Engineer: How does a nanobody grip a patch where greasy helix side chains sit between acidic residues and an arginine? The target is a response regulator from Chloroflexota, possibly just one domain of it.

Target sequence: MAKILLVEDDALIRDLIAYRLQNHHFDVVAASDGKEGVLLAKSENPDLILMDMRMPIMDGWEATEQIKTWPPTATIPIIALTAQSAAIVGQREMSVSYDGYAQKPVEFKRLLTQIESLIQQRIVA

Starting nanobody: QVQLVESGGGLVQAGGSLRLSCVVSGSFSSIASSGWYRQAPGKQRELVAAILSSGSADYVDSVKGRFTISKDNAKKTVYLQMNSLKPEDTADYFCNLVIYGGRPERVWGQGTQVTVSS

Folding the sequences together gives this model.
Amino acid sequence: MAKILLVEDDALIRDLIAYRLQNHHFDVVAASDGKEGVLLAKSENPDLILMDMRMPIMDGWEATEQIKTWPPTATIPIIALTAQSAAIVGQREMSVSYDGYAQKPVEFKRLLTQIESLIQQRIVA
Amino acid sequence: QVQLVESGGGLVQAGGSLRLSCVVSGSFSSIASSGWYRQAPGKQRELVAAILSSGSADYVDSVKGRFTISKDNAKKTVYLQMNSLKPEDTADYFCNLVIYGGRPERVWGQGTQVTVSS
Repeated sequence: MAKILLVEDDALIRDLIAYRLQNHHFDVVAASDGKEGVLLAKSENPDLILMDMRMPIMDGWEATEQIKTWPPTATIPIIALTAQSAAIVGQREMSVSYDGYAQKPVEFKRLLTQIESLIQQRIVA
Repeated sequence: QVQLVESGGGLVQAGGSLRLSCVVSGSFSSIASSGWYRQAPGKQRELVAAILSSGSADYVDSVKGRFTISKDNAKKTVYLQMNSLKPEDTADYFCNLVIYGGRPERVWGQGTQVTVSS
């Protein structure tokens, strides 16, 4: 059973996405900000991270940078969750990049397809 | 301080309908998302429906097609229209908001009881 770390500061959005993932037989670990997200990525070693980009304390760009530059977690795929387009998310200069993108409000079938694809790519890589 | 007051619960026969209301009062800047949760005796509180600031709504599978969440921003009210009620819908129903005040903060109401008799 694959483990997904969901990093999302809106508790209703977090609960809704977790509900959908659990119904599709994922283990879900949830974080409410980027700092908690980084800590849980390290302690839970998830198979994939869903990362909200705009959060208090530590935003999704900062959290992704820390996760992707730390060797034990660097290969965990990260899907960016954002109200903005993929082009806008990618404009922020980073030393690392996201593995996928989902615009909010989340269309779950498309998100699920991305999740399954990225987890499968990691297994065969 | 934000306060949520639910109303509209009660006893109804299976197949019947109820409309829950959640009136929001107090001082806040904006509402990010609104939702309804329910808790049956001896069970954990579970999500039922959510509506985002955009007006986009979503539902758990067990209520989809029977329940409709809506909001009226002028009345500061969130609604849950519950149709085709089943005995398994019996629970305390809680309104929940996520509001912005620097960071998203969750606010709960006191709940309203819905009992569906078979």

Analyst: It has to cover the nonpolar surface while giving nearby charges partners. Every structure and binding effect here is a model prediction, not an experimental finding. Numbering runs sequentially along each chain, without an antibody scheme.

The target presents Ala11, Leu12, Ile13, Asp15, Leu16, Tyr19 and Arg20 on a helix, and Asp9, Asp10, Pro56, Pro105 and Val106 in loops. The binder's framework Tyr37, Leu47 and Val60 rest against that helix. Its Asp58 and Asp61 pair with the target's Arg20, and its Arg106 with the target's Asp15.

Engineer: What happens with p.Tyr59Lys + p.Asn96His in the binder?

Analyst: This mutant is predicted to bind far worse, with no reliable pose. The binder's Tyr59 reaches the target's Arg20 through a backbone hydrogen bond, which lysine could also make, and its Asn96 only grazes the target's Leu12. These contacts leave the loss unexplained.

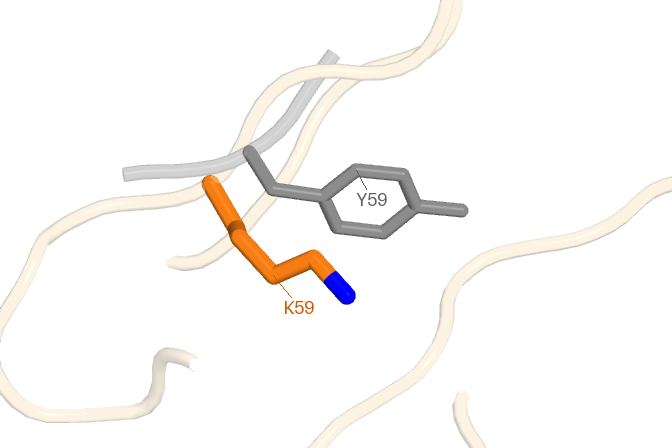
The site of p.Tyr59Lys, with no target residue near enough to draw; close-ups show old side chains in gray, new ones in orange and target residues in blue. The close-ups each come from a single predicted structure, whose polar contacts are dashed; the text counts only contacts that most of the models share.

Engineer: And p.Gly35Asp + p.Leu52Phe + p.Asn96Tyr?

Analyst: The set is predicted to be very harmful, and no convincing complex forms. Binder positions 35 and 96 both skim the target's Leu12, so added charge and bulk may fit poorly there. Phenylalanine also alters the CDR2 side chain lying against the target's Ile13.

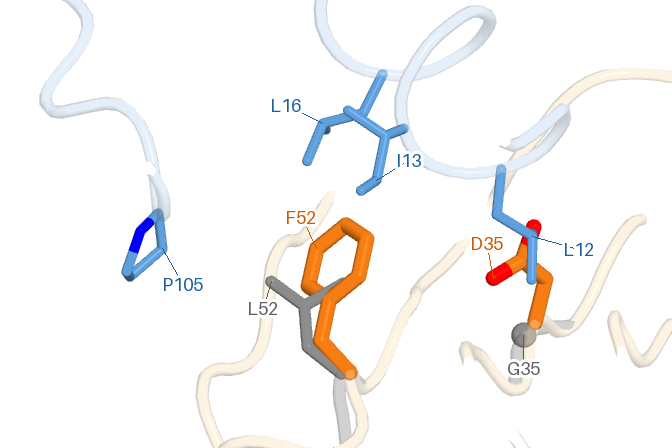
p.Leu52Phe and p.Gly35Asp overlaid on the earlier pose, near target Leu12, Ile13, Leu16 and Pro105.

Engineer: What about p.Leu52Tyr + p.Ser56Val + p.Asp58Tyr + p.Pro104His?

Analyst: Together they are predicted to improve binding, and this becomes the working design. In CDR2, Tyr52 keeps leucine's contact with the target's Ile13 and extends to Pro105, where the binder's Val56 offers a greasier surface than serine did. Tyr58 stays on the target's Leu16, trading the Arg20 salt bridge for a hydrogen bond to the backbone of target Val106.

In CDR3, His104 gives up proline's contact with the target's Pro56 but hydrogen-bonds to Asp9 and lies against Asp10. Broader nonpolar coverage and a donor for an acid plausibly help, though no replacement can be credited alone.

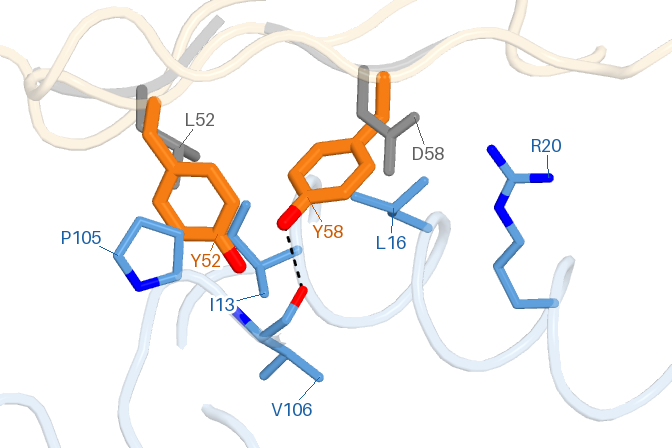
p.Asp58Tyr and p.Leu52Tyr with target Ile13, Leu16, Arg20, Pro105 and Val106.

Engineer: From there, how does p.Ser33Glu + p.Ser54Pro fare?

Analyst: It is expected to reduce affinity sharply, leaving the pose uncertain. The binder's Ser33, in CDR1, hydrogen-bonds to the target's Asp10, so glutamate would probably set acid against acid. Proline at the lightly contacting position 54 could also distort CDR2.

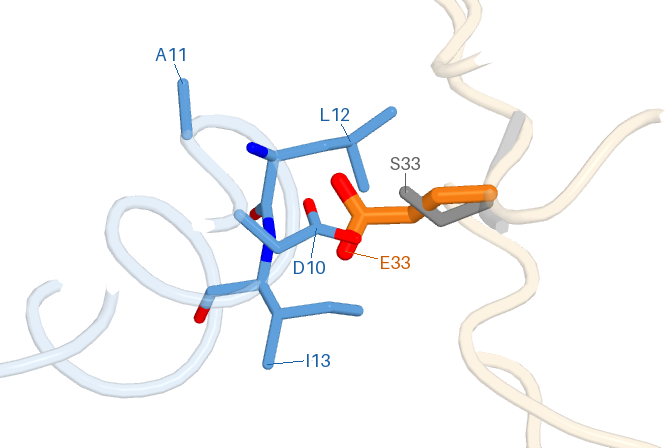
p.Ser33Glu overlaid on the earlier pose, beside target Asp10, Ala11, Leu12 and Ile13.

Engineer: Take p.Ser34Ile + p.Ala50Leu + p.Arg103Tyr + p.Arg106Thr.

Analyst: Binding is predicted to be much worse, with no dependable placement. The binder's Arg106 both pairs with the target's Asp15 and hydrogen-bonds to the Ala11 backbone, and threonine is probably too short for either job. The other replacements alter side chains near the target's Leu12 and Pro56, so the cause may be shared.

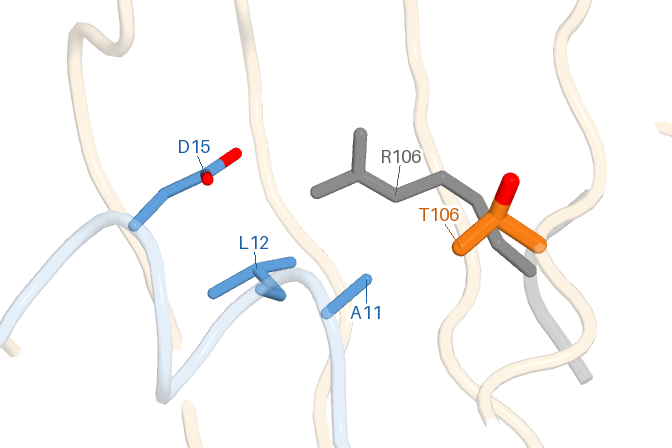
p.Arg106Thr overlaid on the earlier pose, with target Ala11, Leu12 and Asp15.

Engineer: What of p.Ala32Lys + p.Gly102Arg + p.His104Ile + p.Arg106Ala?

Analyst: This combination is predicted to impair binding severely, and no trustworthy pose emerges. Isoleucine and alanine cannot supply the side-chain hydrogen bonds that CDR3 makes to the target's Asp9 and Ala11. The new positive charges, at positions with little or no contact, apparently do not compensate.

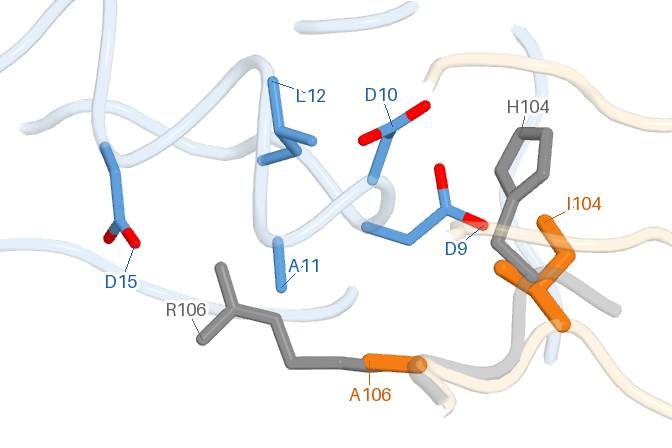
p.His104Ile and p.Arg106Ala overlaid on the earlier pose, with target Asp9, Asp10, Ala11 and Asp15.

Engineer: And p.Tyr52Phe + p.His104Ile + p.Arg106Glu?

Analyst: That mutant is predicted to bind far worse and lacks a settled pose. Phenylalanine retains the ring facing the target's Ile13 and Pro105. The likelier trouble is in CDR3, which loses its donor to the target's Asp9 and turns a negative charge toward Asp15.

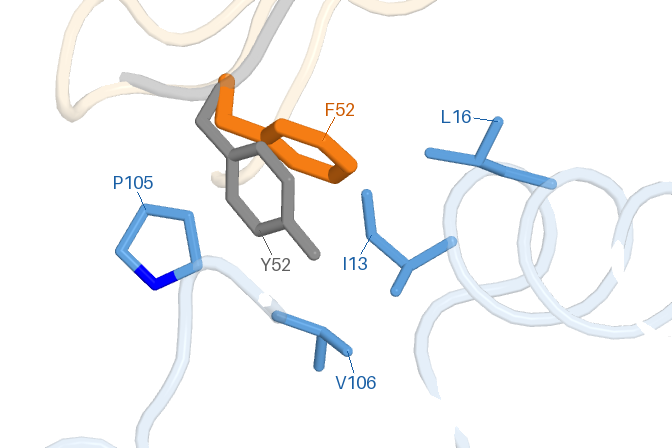
p.Tyr52Phe overlaid on the earlier pose, among target Ile13, Leu16, Pro105 and Val106.

Engineer: How about p.Val56Ser + p.His104Ile?

Analyst: The pair is expected to reduce affinity greatly, with no credible docking. Serine merely restores the starting residue beside the target's Pro105, so suspicion falls on isoleucine, a branched, greasy group placed against the target's Asp9 and Asp10. The two effects are not separated, however.

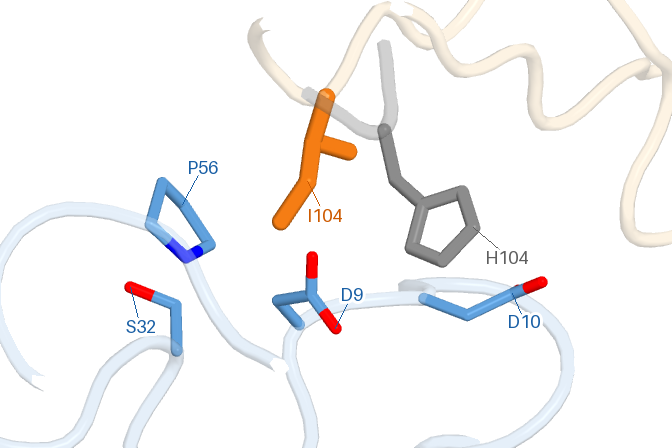
p.His104Ile overlaid on the earlier pose, near target Asp9, Asp10 and Pro56.

Engineer: What does p.Ser33Asp + p.Ser54Asp + p.Val56Ile do?

Analyst: It is predicted to be very harmful, and the binder shifts. Its Asp33 leaves the target's Asp10 for Leu16, its Asp54 forms a salt bridge with the target's Arg20, and its Ile56 ends up off Pro105. The binder's Tyr52 also loses the target's Ile13. Repulsion from Asp10 and attraction to Arg20 may drive the slide, so a new salt bridge need not mean a better complex.

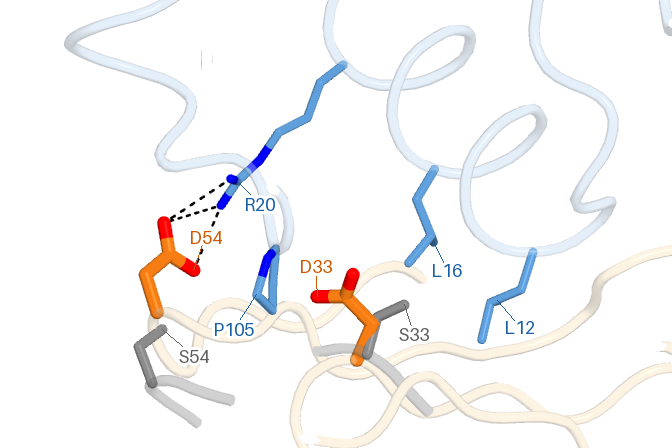
p.Ser33Asp and p.Ser54Asp, with the old binder overlaid on the new pose, near target Leu12, Leu16, Arg20 and Pro105.

Engineer: Consider p.Gly35Arg + p.Val56Thr + p.Tyr58Asp + p.Arg106Phe.

Analyst: These are predicted to impair binding heavily, with no pose to rely on. The starting binder accommodates Asp58, making it a weaker suspect. Arginine may crowd the target's Leu12, phenylalanine cannot pair with its Asp15, and threonine adds polarity against its Pro105.

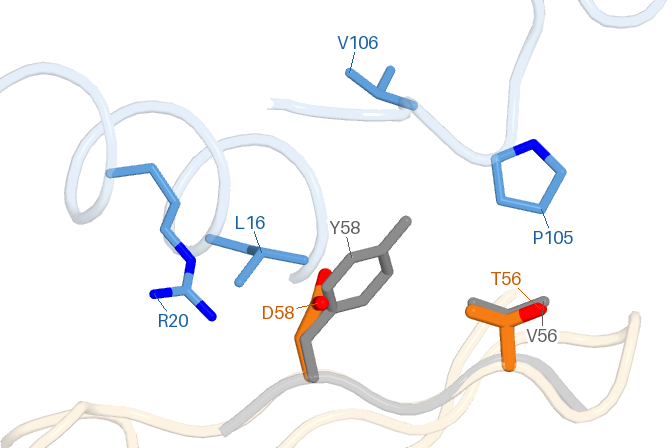
p.Tyr58Asp and p.Val56Thr overlaid on the earlier pose, with target Leu16, Arg20, Pro105 and Val106.

Engineer: And p.Ser33Thr + p.Ser34Pro + p.Tyr52Asp + p.Val98Thr?

Analyst: Affinity is expected to be greatly reduced, and the placement is unresolved. Aspartate puts a charge where the binder's ring covers the target's Ile13 and Pro105, probably a costly exchange. Proline may also bend CDR1 beside its hydrogen bond to the target's Asp10.

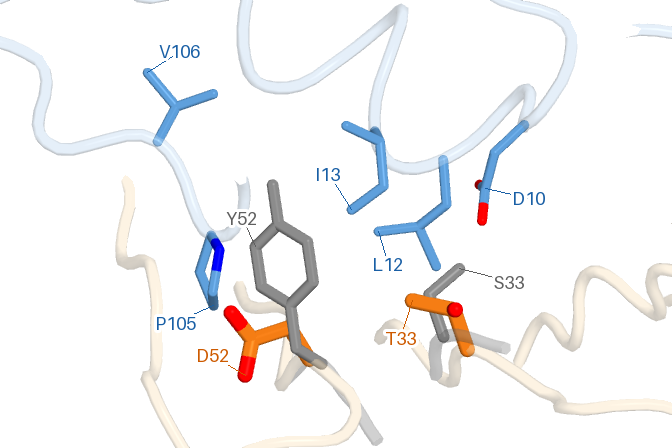
p.Tyr52Asp and p.Ser33Thr overlaid on the earlier pose, with target Asp10, Leu12, Ile13 and Pro105.

Engineer: What about p.Ala50Trp + p.Tyr52Phe + p.Tyr58Phe + p.Val98Thr?

Analyst: The mutant is predicted to bind much worse, without a well-defined complex. Tryptophan's rigid rings may not fit where alanine meets the target's Leu12. Phe58 lacks the hydroxyl for bonding to the backbone of target Val106, and Thr98 makes another Leu12 contact more polar.

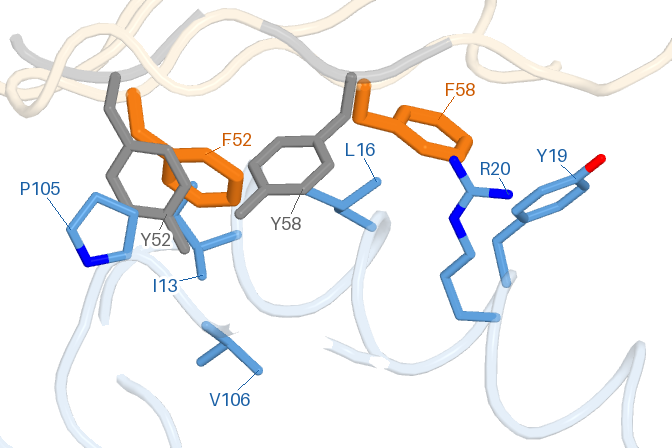
p.Tyr52Phe and p.Tyr58Phe overlaid on the earlier pose, with target Ile13, Leu16, Pro105 and Val106.

Engineer: How does p.Ser33Asn + p.Val98Leu + p.Arg106Gln compare?

Analyst: It is predicted to be harmless but no real gain, so the working design stands. The binder's Asn33 preserves the hydrogen bond to the target's Asp10, while its Leu98 stays against Asp10 but leaves Leu12. Gln106 loses the salt bridge to the target's Asp15, yet keeps the Ala11 backbone bond and adds one to Asp10. A long neutral donor can apparently stand in for arginine in this setting.

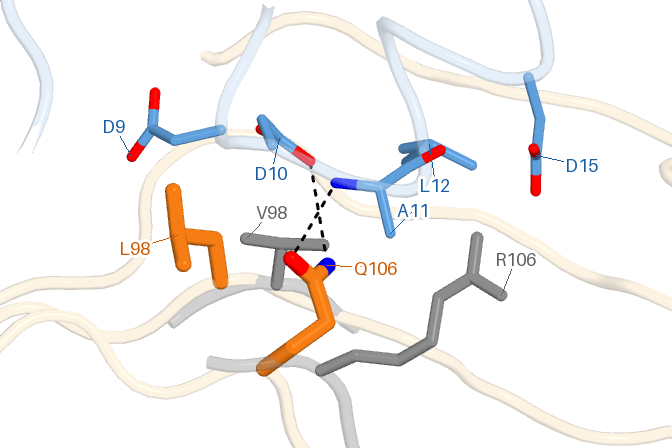
p.Arg106Gln and p.Val98Leu with target Asp10, Ala11, Leu12 and Asp15.

Engineer: And p.Ala32Asn + p.Ala50Gly?

Analyst: This pair is expected to enhance affinity and is carried into the working design. Where alanine only brushes the target's Asp10, the binder's Asn32 hydrogen-bonds to it. Gly50 gives up close contact with the target's Leu12, and the binder's Lys64 no longer sits near the like-charged target Arg20. The new hydrogen bond is a plausible source of the gain, though it is not isolated.

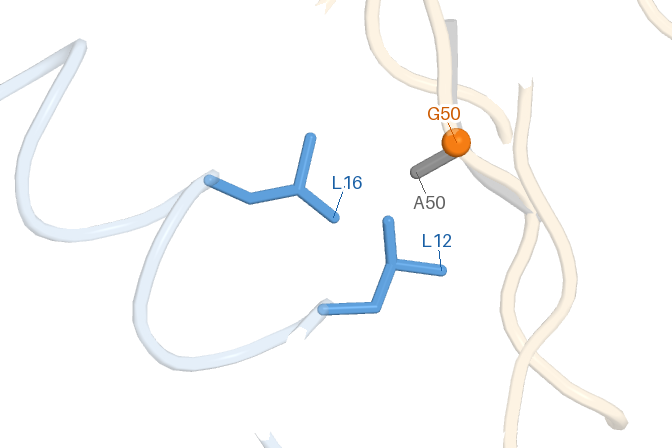
p.Ala50Gly beside target Leu12 and Leu16.

Engineer: On that background, what about p.Ser33Asn + p.Gly35Gln + p.Arg106Phe?

Analyst: They are predicted to be strongly harmful, and no clear pose remains. Asn33 is tolerated in an earlier mutant, which points toward the others. Glutamine may crowd the target's Leu12, and phenylalanine has no side-chain donor for its Ala11 backbone or Asp15.

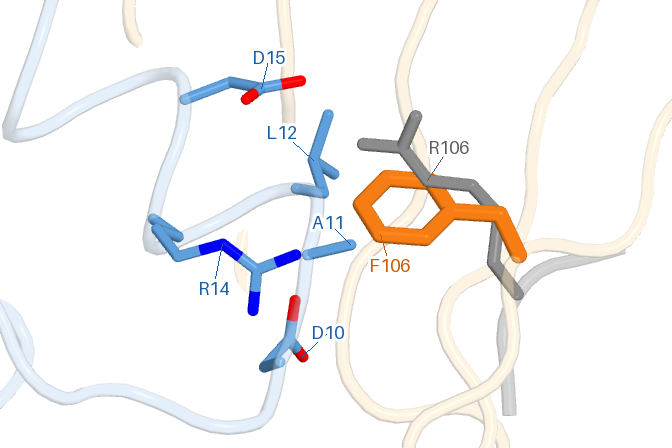
p.Arg106Phe overlaid on the earlier pose, with target Asp10, Ala11, Leu12 and Asp15.

Engineer: What happens with p.Gly50Met + p.Tyr58Glu + p.Arg103Thr?

Analyst: This mutant is predicted to bind better and becomes the working design. The binder's Met50 settles against the target's Leu12 and Leu16, which glycine hardly reaches. Its flexible, unbranched chain may fit where leucine or tryptophan might not.

Glu58 drops the bond to target Val106 but stays on Leu16 and restores a salt bridge with Arg20, which also regains its hydrogen bond to the binder's Tyr59 backbone. Thr103, just skimming the target's Pro56, replaces an arginine that by now has no steady contact. The gain belongs to the set.

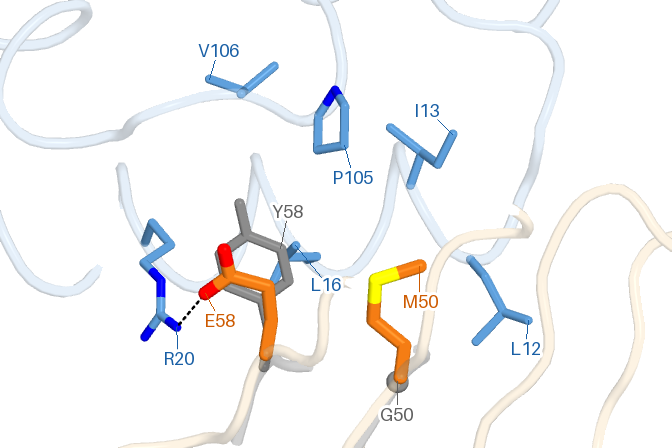
p.Tyr58Glu and p.Gly50Met with target Leu12, Leu16, Arg20 and Val106.

Engineer: Which design comes out best overall?

Analyst: That one, which is predicted to bind far better than the start, with a confidently modelled interface. Relative to the start it carries p.Ala32Asn + p.Ala50Met + p.Leu52Tyr + p.Ser56Val + p.Asp58Glu + p.Arg103Thr + p.Pro104His.

Final sequence: QVQLVESGGGLVQAGGSLRLSCVVSGSFSSINSSGWYRQAPGKQRELVAMIYSSGVAEYVDSVKGRFTISKDNAKKTVYLQMNSLKPEDTADYFCNLVIYGGTHERVWGQGTQVTVSS

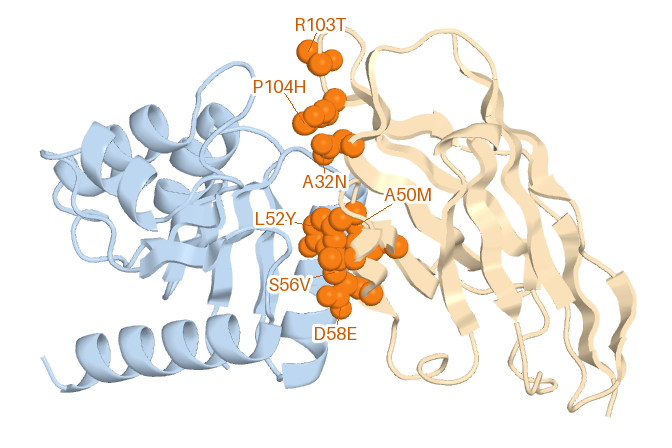
The whole final complex, with the target pale blue, the binder pale orange and side chains differing from the start as orange spheres.

Engineer: So what does this target want from a binder?

Analyst: The predictions favor nonpolar cover for the target's Leu12, Ile13, Leu16 and Pro105, supplied by the binder's Met50, Tyr52, Val56 and Val98 alongside framework Tyr37 and Leu47. They favor hydrogen-bond donors at binder positions 32, 33 and 104, facing the target's Asp10 and Asp9, and a long donor, arginine or glutamine, at 106. Acids fit at binder positions 58 and 61, facing the target's Arg20.

Since every mutant combines replacements, the warnings are inferences. The predictions argue against acids at binder positions 33, 52 and 106, enlarging Gly35, tryptophan at 50, and purely nonpolar replacements for His104 or Arg106.